# Editing a nanobody against a DUF3088 family protein

The target was a DUF3088 family protein from Alphaproteobacteria, and the sequence used may represent one domain of it.

Target sequence: MKDQLFILAAPFPDGGFDWYCNDCATLEGAMLVNPHWVDKIDVRRVAFPRPRQEIVDLVGPDWQGCPMLVMDKDRAPGDAIIVGDYAILQDVRAIGRALTSRHGGAGPHP

Starting nanobody (VHH): QVQLVESGGGLVQVGGSLRLSCVVSGSTSFIGTIGWYRQAPGKRREMVADISFRGSTNYAGSVKGRFTISRDNAKKTSYLQMNNVKPEDTGVYYCRLITDKDYWGQGTQVTVSS

The site consisted mostly of target loops, including Arg50, Arg52 and the stretch from Pro61 to Pro67, bordered by strand residues and the helical Asp23. The starting binder met it mainly through CDR3, with framework residues Arg45 and Trp104 also contacting target Asp62.

No experimental measurements were used; all structures and binding effects were computational predictions. Each candidate was made from, and compared with, the parent sequence, meaning the best design up to that point. Numbering is sequential along each chain, without an antibody scheme.

## 1. R96V/D102L

The predicted effect of R96V/D102L on target engagement was a large reduction, with no reliable pose. In the parent's CDR3, Arg96 hydrogen-bonded to the backbone of target Pro61 and Asp62. Binder Asp102 formed a salt bridge with target Arg50 and hydrogen bonds to the backbone of target Gln64 and Gly65. Hydrocarbon side chains could replace neither set of bonds.

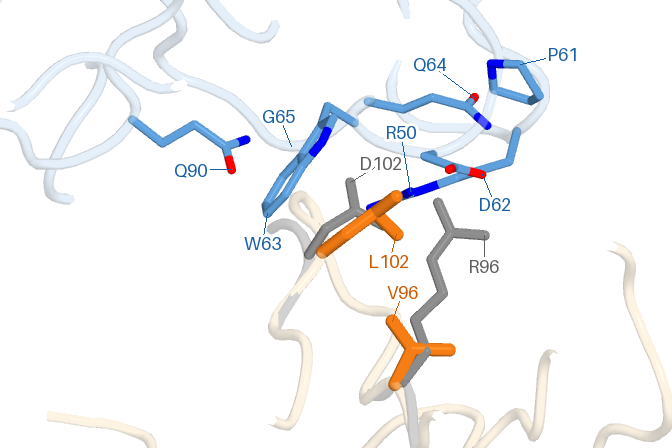
R96V/D102L laid onto the parent's pose near target Arg50, Pro61 and Asp62, with old side chains gray, new ones orange and target residues blue. Dashes in these pictures mark polar contacts in a single prediction; a bond that most other predictions lack is treated as absent in the text.

## 2. R96K/D102T

The affinity prediction for R96K/D102T showed a steep decline, and the binder could not be placed with confidence. Lysine kept the charge at binder position 96 but offered fewer hydrogen-bonding options. Threonine was polar but had no charge to pair with target Arg50. Either loss could have been responsible.

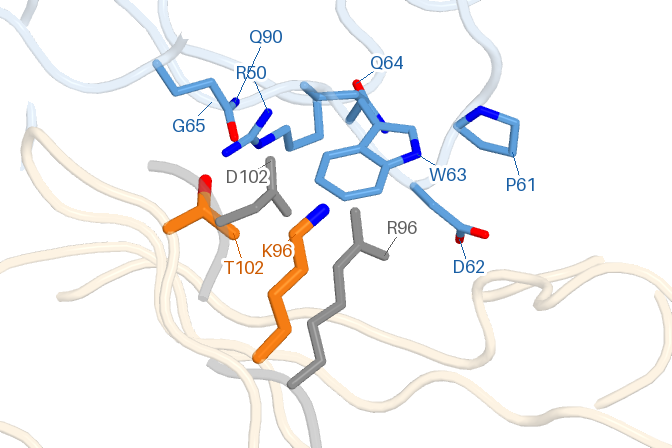
R96K/D102T with target Arg50 and Pro61 through Gly65.

## 3. D100Y

Upon D100Y, the complex was predicted to form far less readily, and no dependable pose emerged. Asp100 in CDR3 had used its backbone to hydrogen-bond with target Arg52 and the backbone of target Cys66. Tyrosine retained those backbone atoms, so its ring may have crowded them out of position.

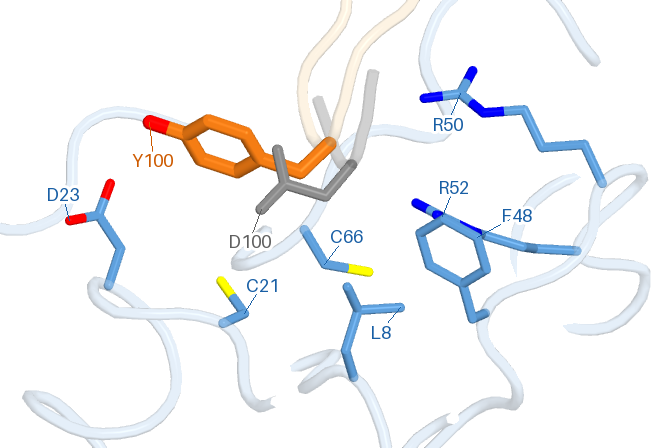
D100Y with target Cys21, Phe48, Arg52 and Cys66.

## 4. I98L

The I98L variant seemed, in the predictions, to bind more strongly than the parent. Both side chains at this CDR3 position rested against target Arg50, but the surrounding contacts shifted. The backbone of binder Thr99 gained a hydrogen bond to target Arg52, and binder Asp100 settled against target Leu8 and Cys21. Binder Arg96 lost its contacts with target Asp62 but also moved away from the like charge of target Arg50.

Leucine branches farther from the backbone than isoleucine, which may have let the loop sit more comfortably. I98L was carried forward.

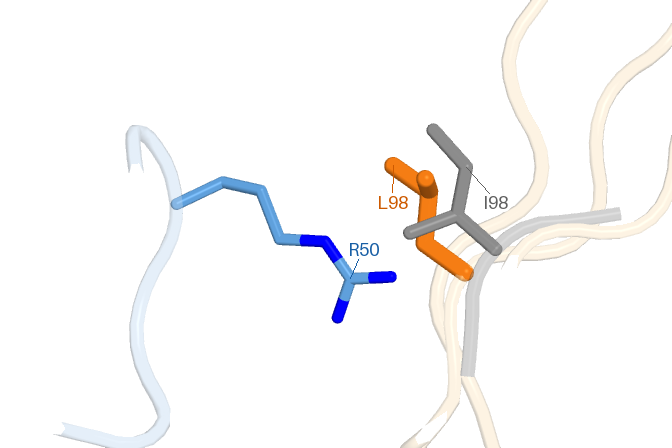
I98L beside target Arg50.

## 5. R54S/T99D/D102G

With R54S/T99D/D102G, predicted engagement faded sharply and the pose became uncertain. Arg54 in CDR2 had only grazed target Gly15, and binder Thr99 had bonded to target Arg50 and Arg52 through its backbone. Removing the binder's Asp102 carboxylate was the most obvious chemical loss, though the edits were not separated.

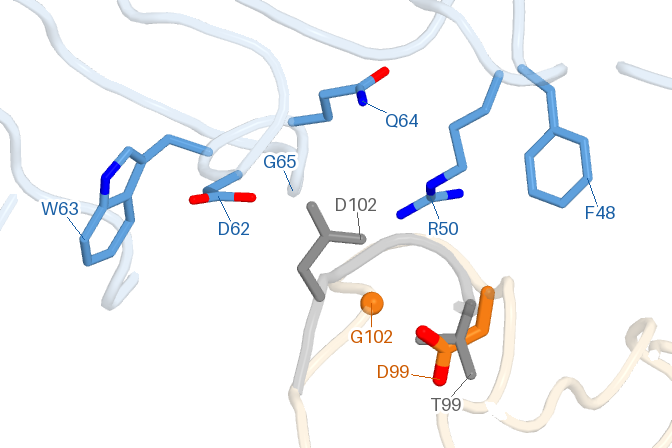
T99D and D102G with target Phe48, Arg50, Gln64 and Gly65.

## 6. R96Y/L98I/D102G

R96Y/L98I/D102G greatly reduced computed engagement, leaving no trustworthy pose. Isoleucine at binder position 98 had been workable in the starting design. Suspicion therefore fell on the other edits, which removed the side chains that bonded to target Pro61, Arg50, Gln64 and Gly65.

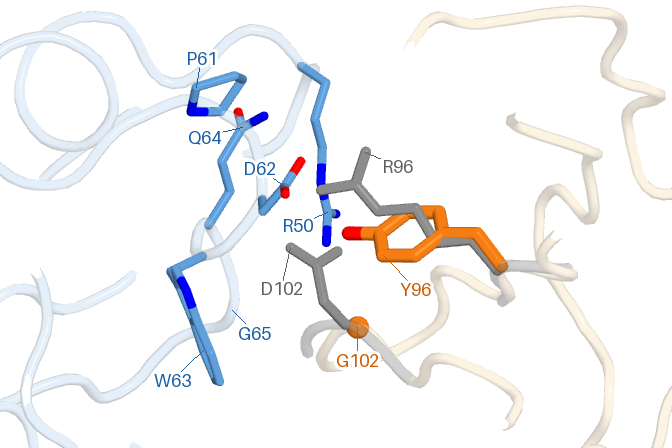
R96Y and D102G laid onto the parent's pose near target Arg50 and Pro61 through Gly65.

## 7. D102E

Predicted affinity dropped far below the parent's with D102E, and no convincing complex was found. Glutamate kept the negative charge and added just one methylene group. Charge alone thus appeared insufficient: aspartate's shorter reach probably let one carboxylate meet both target Arg50 and the backbone of target Gln64 and Gly65.

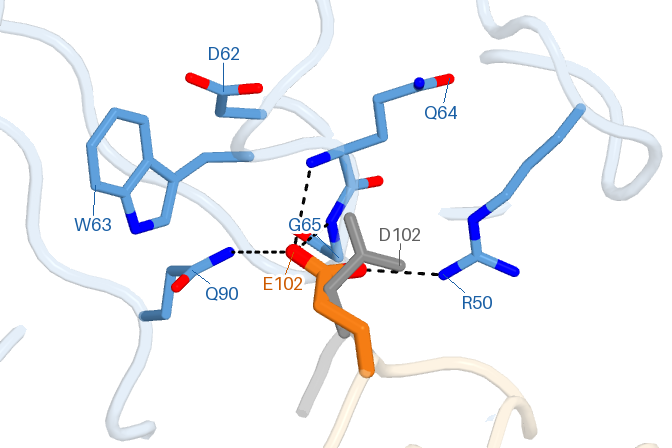
D102E with target Arg50, Gln64 and Gly65.

## 8. R96Y

After R96Y, the modelled complex formed less readily. Binder Tyr96 hydrogen-bonded to target Arg50, whereas arginine had bonded to the backbone of target Pro61. Binder Ile31 gained contact with target Trp19, and binder Asp102 gained a hydrogen bond to target Gln90, but binder Trp104 lost its hydrogen bond and packing with target Asp62. The new contacts apparently did not make up for the looser hold on that target loop.

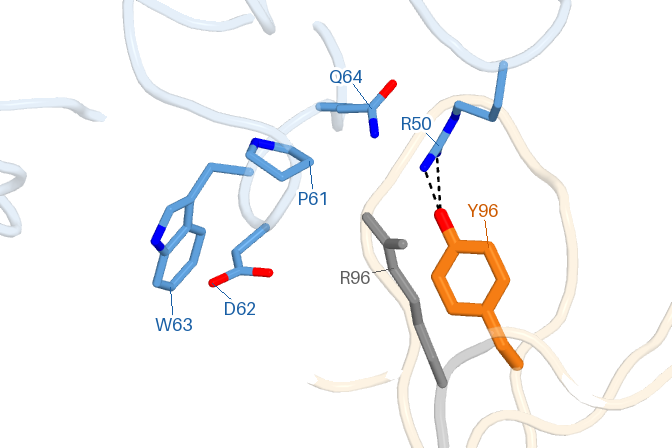
R96Y with target Arg50, Pro61 and Asp62.

## 9. L98I/D102T

The L98I/D102T variant was predicted to bind much less strongly and had no well-defined pose. Because L98I restored the original residue, this candidate differed from the starting design only by D102T. That substitution was therefore enough to unsettle the model, probably because a hydroxyl could not replace the salt bridge to target Arg50.

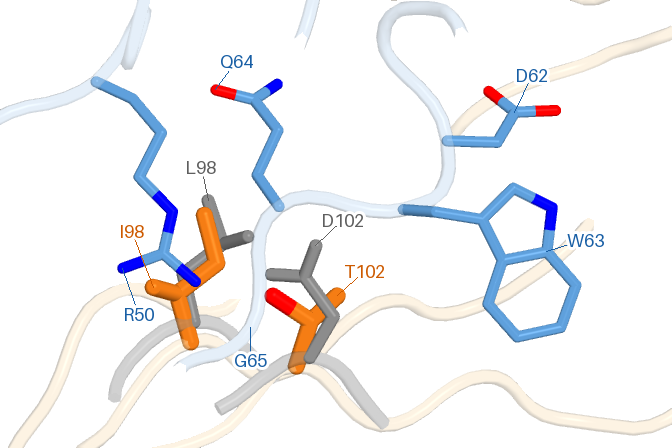
L98I/D102T laid onto the parent's pose near target Arg50, Gln64 and Gly65.

## 10. T99L/D100G

Engagement was expected to fade severely with T99L/D100G, which gave no reliable placement. These binder positions had supplied backbone hydrogen bonds to target Arg50, Arg52 and Cys66. Leucine added bulk, while glycine added flexibility and removed the side chain lying against target Leu8 and Cys21. Either could have disturbed the loop.

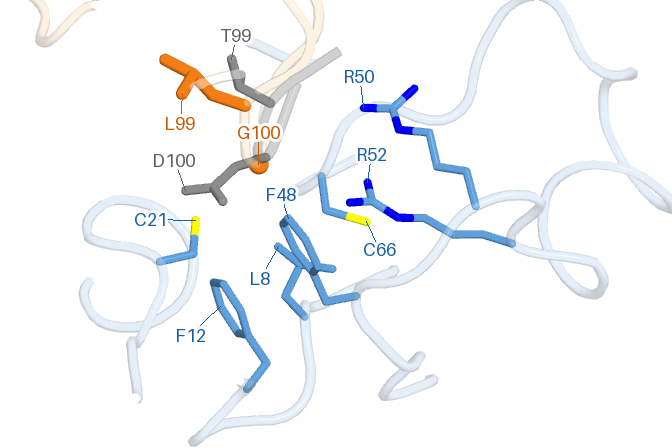
T99L/D100G with target Leu8, Cys21, Phe48, Arg50 and Cys66.

## 11. D100F/D102T

The computed effect of D100F/D102T was a large loss of engagement, without a credible pose. It combined two likely liabilities: an aromatic ring where the binder approached target Cys21 and Cys66, and removal of the acid paired with target Arg50. Their individual shares were unclear.

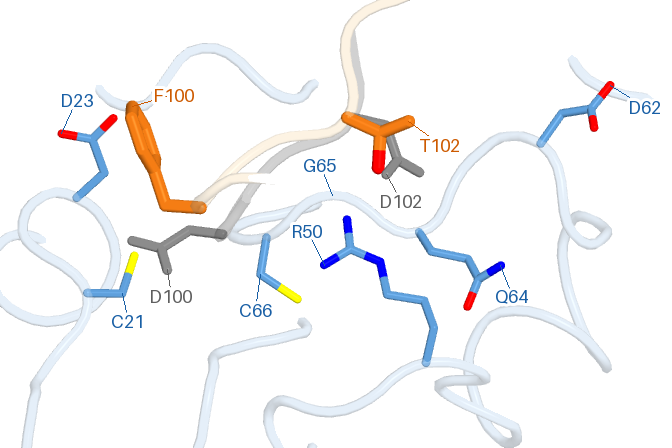
D100F/D102T laid onto the parent's pose near target Cys21, Arg50 and Cys66.

## 12. F30Y/R54F/T99G

The affinity prediction for F30Y/R54F/T99G showed an improvement over the parent. Phe30 in CDR1 had made no lasting contact, but Tyr30 packed against target Asp14 and hydrogen-bonded to it and to the backbone of target Gly15. In CDR2, Phe54 lay against target Gly15 and Gly16, whose lack of side chains leaves backbone accessible to a flat ring. Binder Gly99 kept the backbone bonds to target Arg50 and Arg52, although binder Arg96 again sat near the like charge of target Arg50.

The added CDR1 and CDR2 contacts plausibly explained the gain, but no edit was tested alone. All three were carried forward.

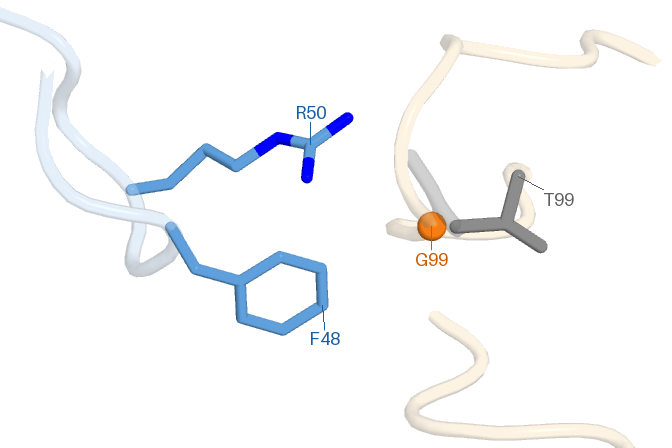
T99G beside target Phe48 and Arg50.

## 13. R96I/D100F

With R96I/D100F, the complex was computed to form much less readily, and its geometry was unresolved. Isoleucine could not supply the side-chain hydrogen bond from binder position 96 to target Pro61. Phenylalanine again placed bulk beside the backbone bonds to target Arg52 and Cys66.

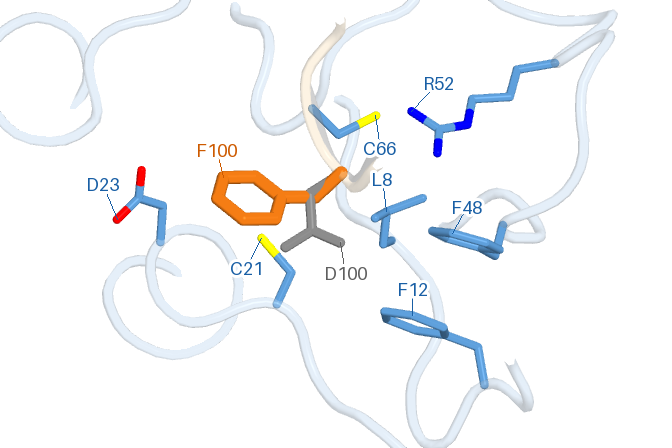
D100F with target Leu8, Phe12, Cys21 and Cys66.

## 14. D100F

The D100F variant appeared, by prediction, to bind far less strongly, again without a secure pose. Phenylalanine at binder position 100 was thus sufficient to disrupt the model. Despite the hydrophobic target Leu8, Phe12 and Phe48 nearby, there seemed to be too little room for a ring.

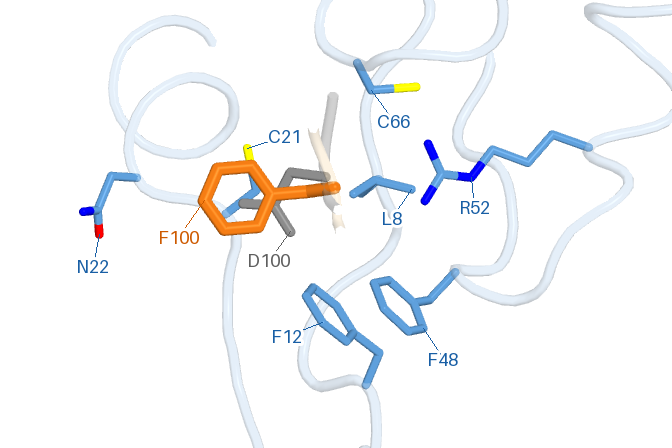
D100F with target Leu8, Phe12, Cys21 and Phe48.

## 15. S52D/D100S

Predicted engagement intensified with S52D/D100S. Binder Ser100 gave up contact with target Leu8 but still touched target Cys21 and kept the backbone bonds to target Arg52 and Cys66. Elsewhere, binder Tyr30 gained packing with target Trp19, and binder Phe53 with target Gly15.

A small, neutral side chain may have fitted this confined spot more easily than aspartate. Binder position 52, in CDR2, made no persistent contact before or after, but an indirect contribution could not be excluded. Both edits were carried forward.

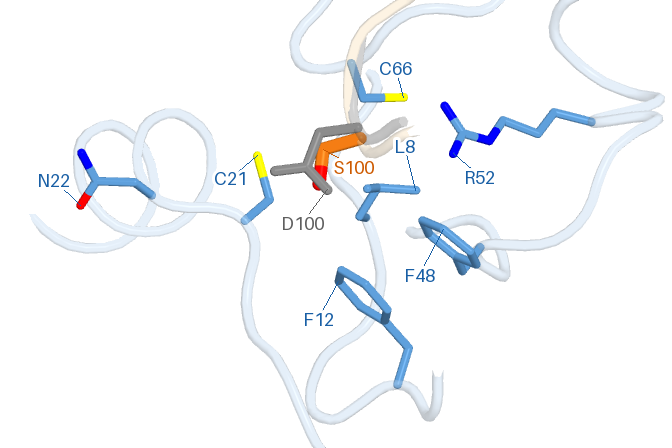
D100S with target Leu8, Cys21, Arg52 and Cys66.

## 16. Y30S/L98I/K101S

Y30S/L98I/K101S sharply reduced predicted engagement, and the binder found no clear pose. The edits removed the CDR1 ring contacting target Asp14, Gly15 and Trp19, reversed I98L, and eliminated the salt bridge from binder Lys101 to target Asp23. The result could not be assigned to any one of them.

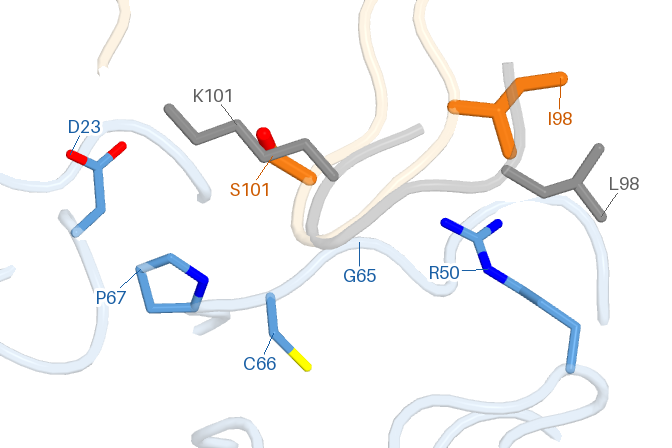
L98I and K101S with target Asp23, Arg50 and Cys66.

## 17. S100K

Computed affinity declined steeply with S100K, and no dependable complex was obtained. Lysine replaced the compact serine beside target Cys21 with a long chain and brought positive charge near target Arg52. Crowding best fitted the pattern, since neutral tyrosine and phenylalanine had also disrupted the model here.

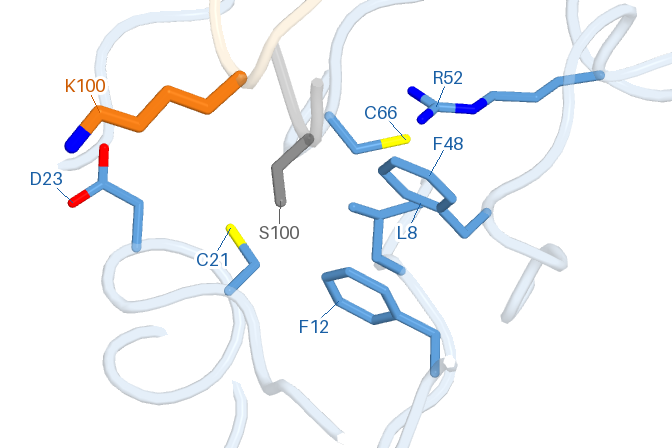
S100K with target Cys21, Asp23, Arg52 and Cys66.

## Final design and the target's preferences

Candidate 15 was the best overall, carrying F30Y/S52D/R54F/I98L/T99G/D100S. It had a confidently modelled interface and was predicted to bind far better than the starting design.

Final sequence: QVQLVESGGGLVQVGGSLRLSCVVSGSTSYIGTIGWYRQAPGKRREMVADIDFFGSTNYAGSVKGRFTISRDNAKKTSYLQMNNVKPEDTGVYYCRLLGSKDYWGQGTQVTVSS

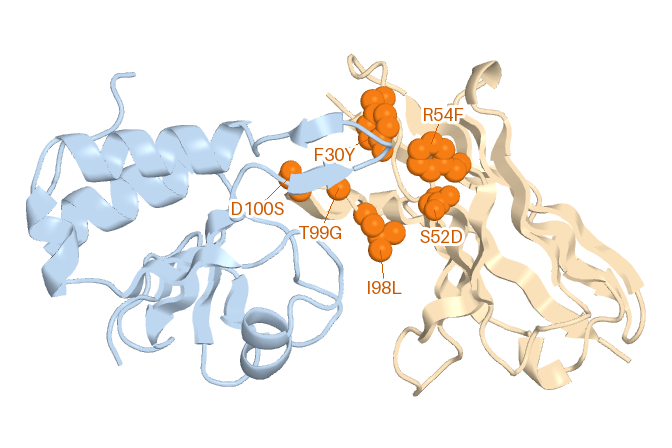
The final complex, with the target pale blue, the binder pale orange and side chains differing from the start as orange spheres.

The predictions favored an interface centered on CDR3, with backbone hydrogen bonds from binder positions 99 to 101 to target Arg50, Arg52 and Cys66. Small side chains suited positions 99 and 100, with glycine and serine in the best design, and leucine was preferred to isoleucine at 98, against target Arg50. Binder Asp102 appeared to need both its charge and its length. Binder Arg96 outperformed tyrosine despite nearby positive charge, while binder Lys101 paired with target Asp23 but was never edited alone.

Around this core, the favored design placed aromatic binder residues Tyr30, Phe53 and Phe54 against the target patch around Asp14, Gly15 and Trp19, although their separate contributions were unresolved. Framework Arg45 and Trp104 held target Asp62. The predictions argued most clearly against bulky or long side chains at binder position 100 and against replacing binder Asp102, even with glutamate.